# Reading a nanobody interface on TdcF

The target is the TdcF protein from Oscillibacter: MKSAWSTPSAPRPSSWIAQVSKSDALGAAWVSGLISQEAGGEVITGTSVAEQTRLILENLKNIVEDMGLTMEHIIKTNIFMRDLKDFNEMDAVYRRYFNSENPPARQCVEAGVWGGLDVEISAVVVLR

The starting nanobody, numbered sequentially along its chain: EVQLVESGGGLVQAGGSLRLSCVASGISLSDSLMAWYRQPPGNERDWVATIDEEEGYYADSVKGRFTVSRDNAKNTLYLQMNSLEPEDTATYYCWDFEEVIWGQGTLVTVSS

Modelled complex:
Amino acid sequence: MKSAWSTPSAPRPSSWIAQVSKSDALGAAWVSGLISQEAGGEVITGTSVAEQTRLILENLKNIVEDMGLTMEHIIKTNIFMRDLKDFNEMDAVYRRYFNSENPPARQCVEAGVWGGLDVEISAVVVLR
Amino acid sequence: EVQLVESGGGLVQAGGSLRLSCVASGISLSDSLMAWYRQPPGNERDWVATIDEEEGYYADSVKGRFTVSRDNAKNTLYLQMNSLEPEDTATYYCWDFEEVIWGQGTLVTVSS
């Protein structure tokens, strides 16, 4: 039915938030928002938007691969940026993680990001 | 050991041009995502341009004036800076996506 899932290969949120929430009935999983954070929990500040995006997407990759999937199973990304003037910097990095032939749906908006950081990304993954 | 070394900075008058170089050793620049950043005096580091394969991406403030390119035979990344303005005064750094490393920087000073 619905179940929480997590891996130590990526940051794990507090006890009230699942790293991943799976629905067998929908055949999909929702990945919580990732910020610039090491798998062990350390928030990495003082880095560029490109560096934050890289760390976030490496963590997302570790999550989907530990689920037995690939980045091609991601059907939706939600991107939150402190300042959209930095969009092109983020996008240049983002494009290295996805395929232009079958990319996920994407939403990118300006918003405050937890921890005073510049980028946060969440995702939806298909389980098959 | 992977290293990035920037050069080509100096003093130039407004409206002038400079070409910066970033020489890589211990890593091949072929097909690598590389970027230029700059740090104005007393300010945070700003993104300037990224090159992915042959495609360049630019910050709005430099679009049309700056061109990023590379010479794979020389393992060198370039930043051609035209129509320089005093606001372009900064230390310029190159950055490599794969190794997540920075060069030591080259200072560009644009006088009015």
């Amino acid at each position: 039915m619905k179940s929480a899932w997590s891996t130590p290969s990526a940051p794990r949120p507090s006890s009230w938030i699942a790293q991943v929430s799976k629905s067998d009935a929908l055949g999909a999983a929702w990945v919580s928002g990732l910020i610039s954070q090491e798998a062990g929990g350390e928030v990495i500040t003082g880095t560029s938007v490109a560096e934050q995006t890289r760390l976030i997407l490496e963590n997302l990759k570790n999550i989907v691969e530990d689920m037995g999937l690939t980045m091609e199973h991601i059907i939706k990304t939600n991107i939150f940026m402190r300042d959209l003037k930095d969009f092109n910097e983020m996008d240049a990095v983002y494009r290295r993680y996805f395929n232009s032939e079958n990319p996920p749906a994407r939403q990118c908006v300006e918003a405050g990001v937890w921890g005073g950081l510049d980028v946060e990304i969440s995702a939806v993954v298909v389980l098959r | 050991e992977v290293q990035l070394v920037e050069s080509g900075g100096g003093l130039v008058q407004a409206g002038g041009s400079l070409r910066l170089s970033c020489v890589a050793s211990g890593i091949s620049l072929s097909d690598s995502l590389m970027a230029w950043y700059r740090q104005p005096p007393g300010n945070e580091r700003d993104w300037v341009a990224t090159i992915d394969e042959e495609e360049g991406y630019y910050a709005d403030s430099v679009k049309g004036r700056f061109t990023v390119s590379r010479d794979n035979a020389k393992n060198t990344l370039y930043l051609q800076m035209n129509s320089l303005e005093p606001e372009d005064t900064a230390t310029y750094y190159c950055w490599d996506f794969e190794e997540v490393i920075w060069g030591q920087g080259t200072l560009v000073t644009v006088s009015s």

All structures and binding effects here are model predictions, and experiments might show something different.

## Mutant 1

Q: Assume we change the binder's phenylalanine 97 to serine. This CDR3 residue packs against target Arg54, Arg96 and Tyr97, and makes a backbone hydrogen bond to Arg54. Is binding predicted to drop?

A: Yes, and the mutant has no reliable pose. Serine is probably too small and polar to replace the ring's packing. The starting design remains the parent, meaning the best design so far.

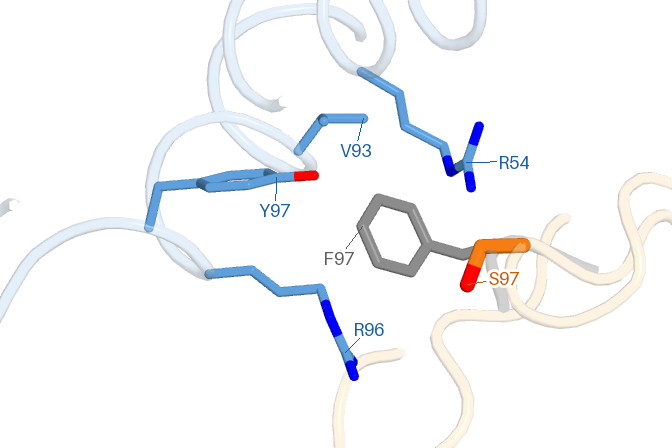
Phenylalanine 97 to serine beside target Arg54, Val93, Arg96 and Tyr97, with the old side chain gray, the new one orange and target residues blue. Only one of the repeated predictions is pictured each time, with dashes for its possible hydrogen bonds; the text goes by what most predictions agree on, which may be fewer bonds.

## Mutant 2

Q: In CDR2, binder Asp52 forms a salt bridge with target Arg96. Does aspartate 52 to tyrosine reduce predicted binding?

A: Yes, it does, and the model cannot place the binder with confidence. A bulky, neutral ring likely makes a poor substitute for a charge partner.

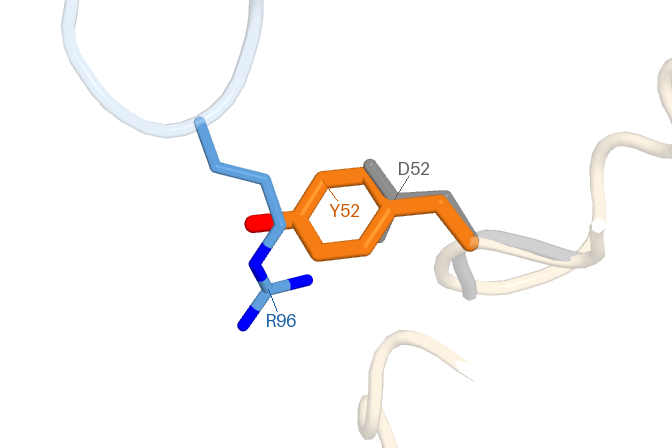
Aspartate 52 to tyrosine near target Arg96, with the mutant overlaid on the parent's pose.

## Mutant 3

Q: In CDR3, Glu98 pairs with target Arg96 and Val100 rests against target Arg54. Do glutamate 98 to glutamine and valine 100 to glutamine improve predicted binding?

A: No, it worsens, and no dependable pose emerges. Losing the negative charge is a plausible cause, though the longer side chain at 100 could also matter.

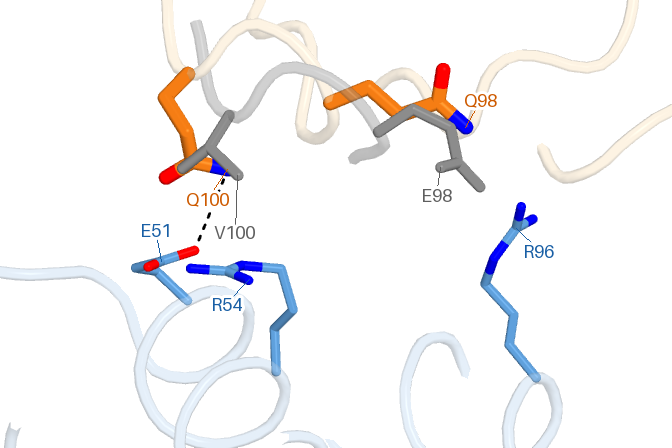
Glutamate 98 to glutamine and valine 100 to glutamine, with target Glu51, Arg54 and Arg96.

## Mutant 4

Q: Ser32 in CDR1 only grazes target Arg96, the salt-bridge partner of binder Asp52. Would serine 32 to isoleucine with aspartate 52 to glutamate make a better binder?

A: Probably not; the prediction is worse and the pose uncertain. Glutamate keeps the charge but reaches farther, so geometry may matter, unless the isoleucine is responsible.

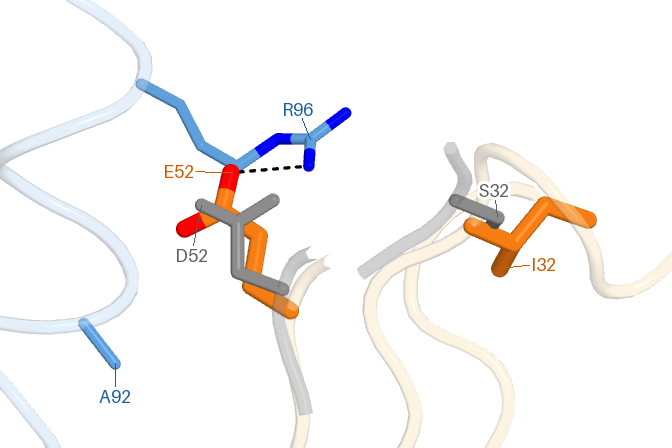
Serine 32 to isoleucine and aspartate 52 to glutamate, with target Ala92 and Arg96.

## Mutant 5

Q: Binder Phe97 lies against target Arg54, Arg96 and Tyr97. If we skipped phenylalanine 97 to methionine, would we miss a better binder?

A: Yes, predicted binding improves, and this becomes the parent. Methionine keeps the backbone hydrogen bond to target Arg54 and the packing on both arginines, trading Tyr97 for Val93. Binder Leu33 now reaches that valine too. A flexible hydrophobic chain may settle more easily against these helices.

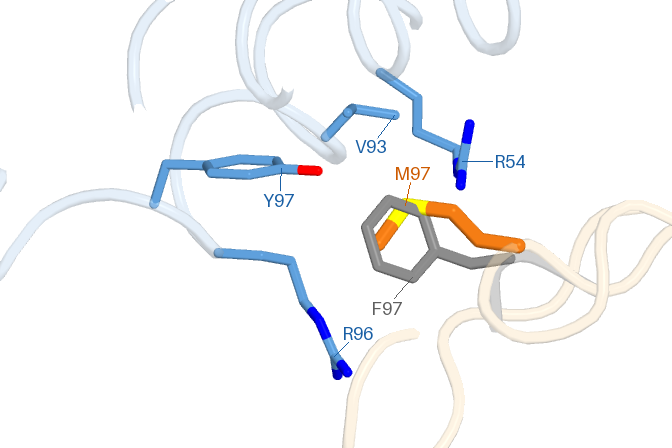
Phenylalanine 97 to methionine among target Arg54, Val93, Arg96 and Tyr97.

## Mutant 6

Q: Assume we introduce tyrosine 57 to phenylalanine and valine 100 to threonine. Tyr57 in CDR2 covers target Ala92 and Arg95, hydrogen bonding to the latter, while Val100 touches target Arg54. Is binding predicted to drop?

A: No, it is predicted to rise, and both substitutions carry forward. The packing survives at both sites, so the lost hydrogen bond appears dispensable. Threonine offers valine's shape with more polarity beside a charged residue, but either change could explain the gain.

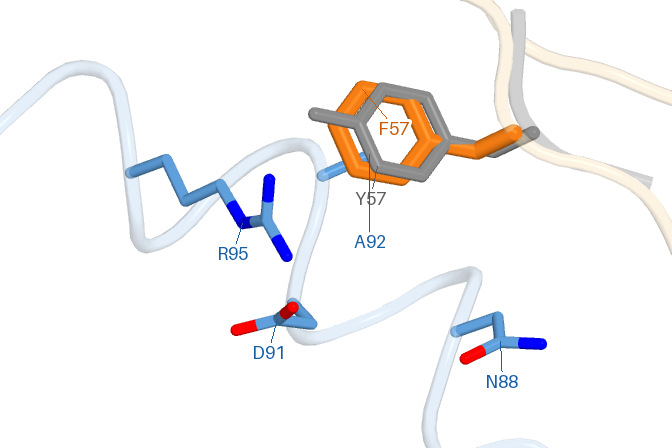
Tyrosine 57 to phenylalanine, with target Asn88, Asp91, Ala92 and Arg95.

## Mutant 7

Q: Binder Ser32 brushes target Arg96, while Asp52 packs against it and pairs with its charge. Do serine 32 to arginine and aspartate 52 to proline reduce predicted binding?

A: Yes, sharply. Proline touches target Ala92 and has a backbone hydrogen bond to Arg96, but the salt bridge is gone. The new arginine makes little contact. Removing a negative charge and adding a positive one probably suits this basic patch poorly.

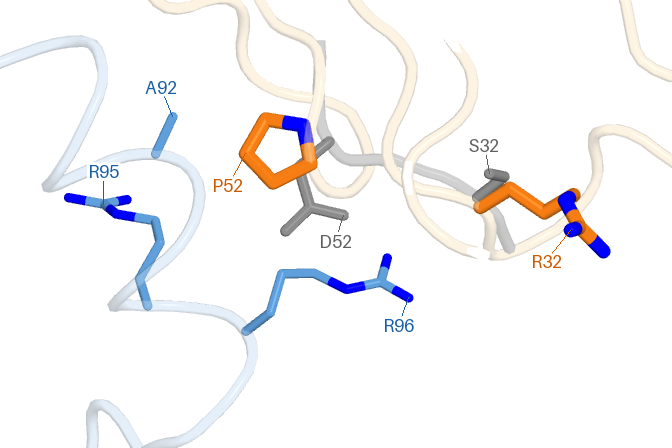
Serine 32 to arginine and aspartate 52 to proline, with target Ala92, Arg95 and Arg96.

## Mutant 8

Q: Glu55 in CDR2 forms a salt bridge with target Arg95, and binder Met97 sits against target Arg54, Val93 and Arg96. Do glutamate 55 to aspartate and methionine 97 to phenylalanine improve predicted binding?

A: No, it stays about level, and the parent is kept. The shorter aspartate loses the bridge. Phenylalanine retains methionine's partners, adding target Tyr97 and a backbone hydrogen bond to Arg54. The two effects may be small or may cancel.

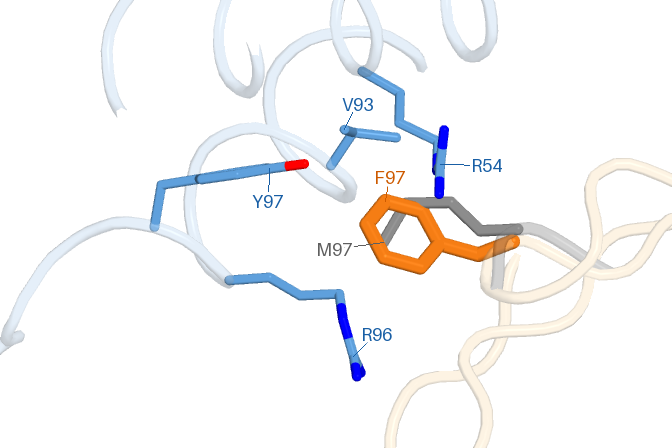
Methionine 97 to phenylalanine, with target Arg54, Val93, Arg96 and Tyr97.

## Mutant 9

Q: Met34 in CDR1 has no lasting contact with the target, whereas binder Glu55 pairs with target Arg95. Would methionine 34 to threonine with glutamate 55 to aspartate make a better binder?

A: Probably, yes; the prediction improves, and both enter the parent. Neither new residue holds a steady target contact, so the contacts do not explain the gain. The bridge to target Arg95 seems optional.

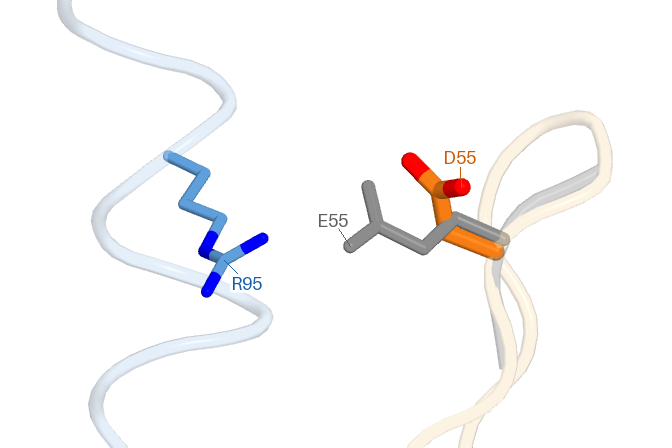
Glutamate 55 to aspartate near target Arg95.

## Mutant 10

Q: In CDR1, Ser32 skims target Arg96 and Leu33 nestles against target Val93 and Arg96. Would skipping serine 32 to tyrosine with leucine 33 to tryptophan mean missing a better binder?

A: No, predicted binding falls steeply, with no trustworthy pose. Two large neighbouring rings may crowd the target helix.

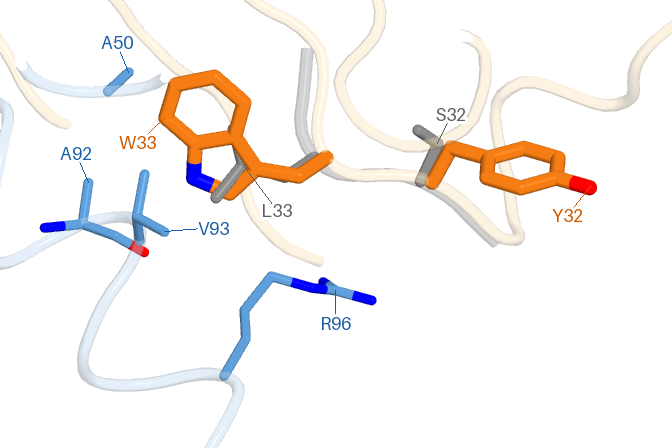
Serine 32 to tyrosine and leucine 33 to tryptophan, with target Ala50, Ala92, Val93 and Arg96.

## Mutant 11

Q: Assume we introduce tyrosine 58 to tryptophan and tryptophan 95 to phenylalanine. Tyr58 in CDR2 makes a backbone hydrogen bond to target Asn88, and Trp95 in CDR3 covers target Ala50 and Glu51. Is binding predicted to drop?

A: Yes, by a lot. The bond at 58 persists, but Phe95 reaches only target Glu51. Binder Met97 picks up target Ala50 while losing Val93 and Arg96, and binder Thr100 leaves target Arg54. The smaller ring may let CDR3 shift, although Trp58 could contribute.

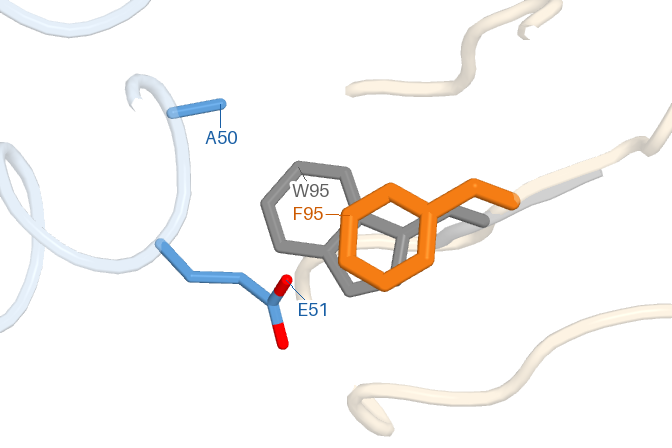
Tryptophan 95 to phenylalanine, with target Ala50 and Glu51.

## Mutant 12

Q: Thr50 in CDR2 rests on target Ala92, and binder Trp95 on target Ala50 and Glu51. Do threonine 50 to phenylalanine and tryptophan 95 to tyrosine reduce predicted binding?

A: Yes, greatly, and the model finds no convincing pose. Phenylalanine may be too large for its spot, and tyrosine may cover too little of tryptophan's.

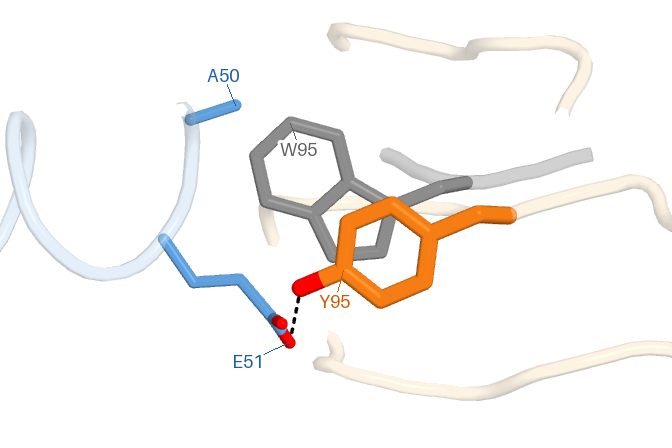
Tryptophan 95 to tyrosine, with target Ala50 and Glu51.

## Mutant 13

Q: Binder Thr100 lies against target Arg54. Does threonine 100 to phenylalanine improve predicted binding?

A: No, it is much worse, even though the ring touches target Glu51 as well as Arg54. This lone substitution suggests that the charged edge of the site prefers a compact neighbour. Extra contact need not mean a better fit.

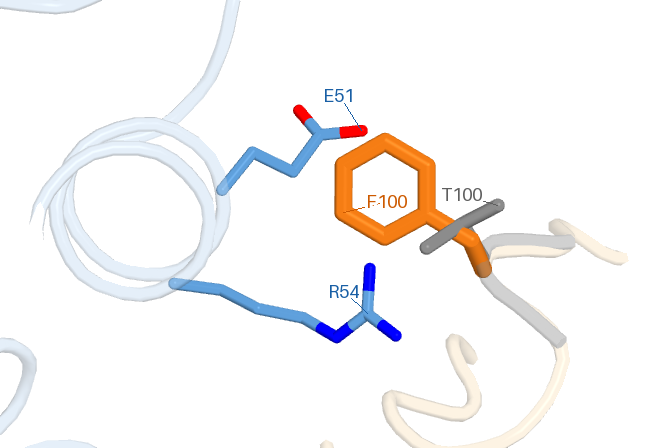
Threonine 100 to phenylalanine beside target Glu51 and Arg54.

## Mutant 14

Q: Binder Phe57 covers target Ala92 and Arg95, and Glu98 forms a salt bridge with target Arg96. Would phenylalanine 57 to leucine with glutamate 98 to valine make a better binder?

A: Probably not; the prediction is far worse. Leucine keeps both partners, but valine hardly reaches the arginine. The lost salt bridge is a likely cause, though leucine may also pack less well than a flat ring.

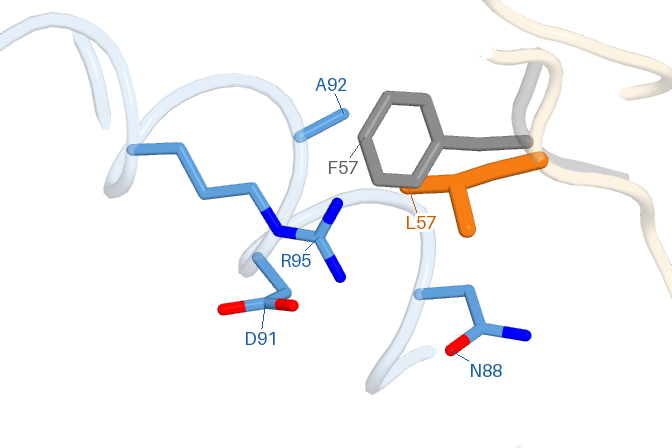
Phenylalanine 57 to leucine, with target Asn88, Asp91, Ala92 and Arg95.

## Mutant 15

Q: Binder Trp95 packs against target Ala50 and Glu51, and Met97 against target Arg54, Val93 and Arg96. Would skipping tryptophan 95 to histidine with methionine 97 to glutamate mean missing a better binder?

A: No, predicted binding declines heavily and the pose is unresolved. Both changes remove hydrophobic surface, which an acid near the arginines apparently cannot make up for.

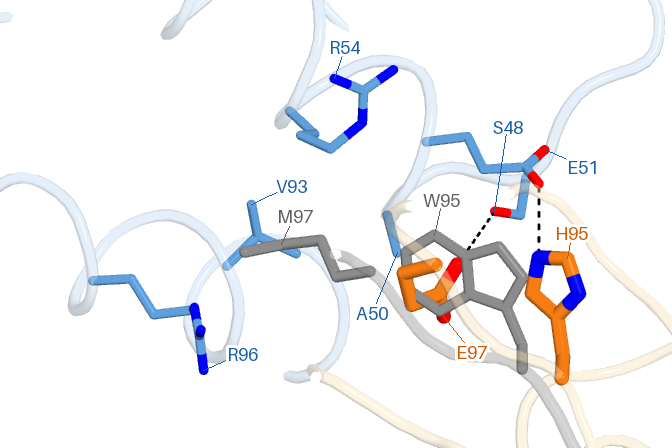
Tryptophan 95 to histidine and methionine 97 to glutamate, with target Ser48, Ala50, Glu51, Arg54, Val93 and Arg96.

## Mutant 16

Q: Assume we introduce leucine 33 to phenylalanine and methionine 97 to tryptophan. Both current residues touch target Val93 and Arg96, and Met97 also meets Arg54. Is binding predicted to drop?

A: Yes, substantially. The rings keep those partners, Phe33 adds target Ala92, and hydrogen bonds appear from the Trp97 backbone to target Arg54 and from binder Asp60 to target Asn88. However, binder Asp31 and Tyr37 lose their hydrogen bonds to target Arg96 and Ser48 respectively, and binder Trp95 leaves target Ala50. The added bulk may push the binder out of register.

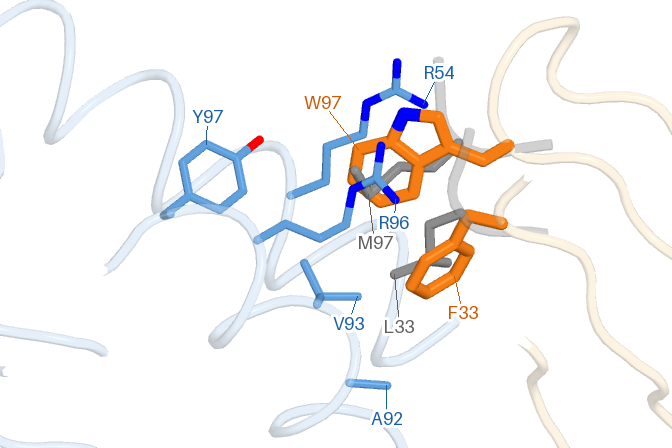
Leucine 33 to phenylalanine and methionine 97 to tryptophan, with target Arg54, Ala92, Val93, Arg96 and Tyr97.

## Mutant 17

Q: Target Arg96 makes a hydrogen bond with the backbone of Asp31 in CDR1 and a salt bridge with binder Asp52. Do aspartate 31 to glutamate and aspartate 52 to glycine reduce predicted binding?

A: Yes, markedly. Glutamate only grazes the arginine, glycine has no stable contact, and binder Trp102 comes away from target Glu51. Losing two links to one arginine probably loosens the wider interface.

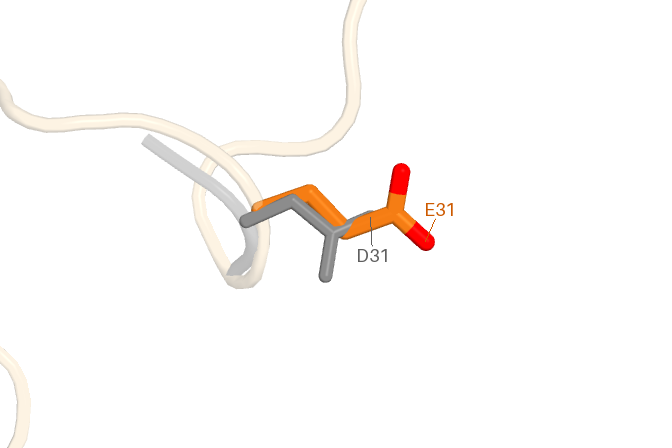
Aspartate 31 to glutamate, with no target residue near enough to be drawn.

## Mutant 18

Q: Binder Leu33 meets target Val93 and Arg96, and Thr50 meets target Ala92. Do leucine 33 to isoleucine and threonine 50 to serine improve predicted binding?

A: No, it is much poorer. Isoleucine keeps its partners, but serine scarcely reaches the alanine. Binder Met97, Thr100 and Trp102 lose their packing on target Arg96, Arg54 and Glu51 respectively. Altered branching or a missing methyl group may be enough to disturb a close fit.

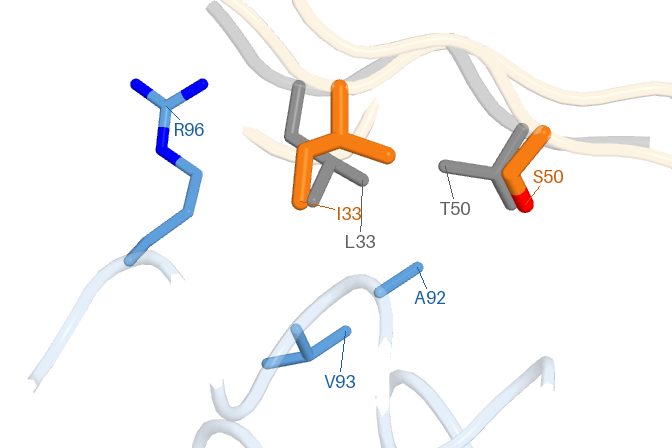
Leucine 33 to isoleucine and threonine 50 to serine, with target Ala92, Val93 and Arg96.

## Mutant 19

Q: Binder Phe57 lies over target Ala92 and Arg95, and Met97 over target Arg54, Val93 and Arg96. Would phenylalanine 57 to leucine with methionine 97 to serine make a better binder?

A: Probably not; the prediction is far worse, without a credible pose. Serine at 97 already hurt by itself in mutant 1, making it a likely contributor, while leucine's share is unknown.

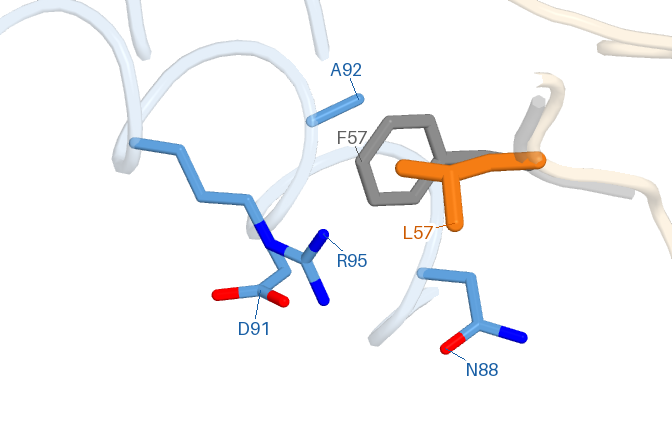
Phenylalanine 57 to leucine, with target Asn88, Asp91, Ala92 and Arg95.

## What the target wants

The best design overall is mutant 9: EVQLVESGGGLVQAGGSLRLSCVASGISLSDSLTAWYRQPPGNERDWVATIDEEDGFYADSVKGRFTVSRDNAKNTLYLQMNSLEPEDTATYYCWDMEETIWGQGTLVTVSS

It carries methionine 34 to threonine, glutamate 55 to aspartate, tyrosine 57 to phenylalanine, phenylalanine 97 to methionine and valine 100 to threonine. It is predicted to bind far better than the starting design, with moderate confidence in the modelled interface.

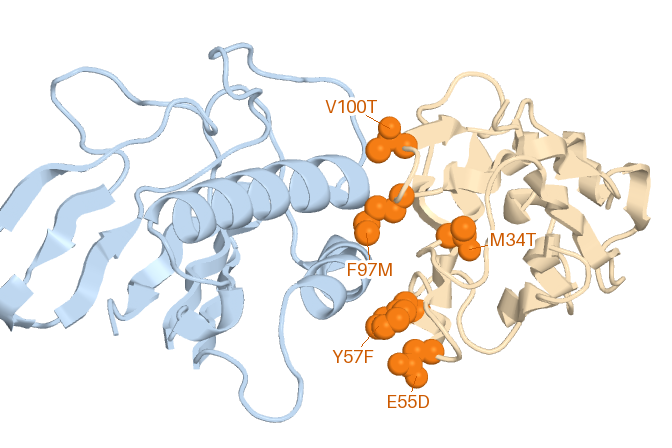
The final complex, with the target pale blue, the binder pale orange and side chains that differ from the start as orange spheres.

The predictions favor surrounding target Arg96 with acids, binder Asp52 and Glu98, backed by a hydrogen bond from the Asp31 backbone. Against target Val93 they favor moderately sized hydrophobic side chains, leucine at binder position 33 and methionine at 97, where phenylalanine is also workable.

The preferred binder also has Trp95 over target Ala50 and Glu51, an aromatic ring at 57 over target Ala92 and Arg95, and compact threonines at 50 and 100. Its framework residues Tyr37, Trp47 and Trp102 contact target Ser48, Glu51, Asn88 and Glu89, though none is substituted here.

The predictions argue against replacing Asp52, neutralizing Glu98, shrinking Trp95, making 97 small or polar, or putting large rings at 33, 50 or 100. The evidence is firmest for Asp52, Met97 and a small residue at 100, since the other positions change only in pairs.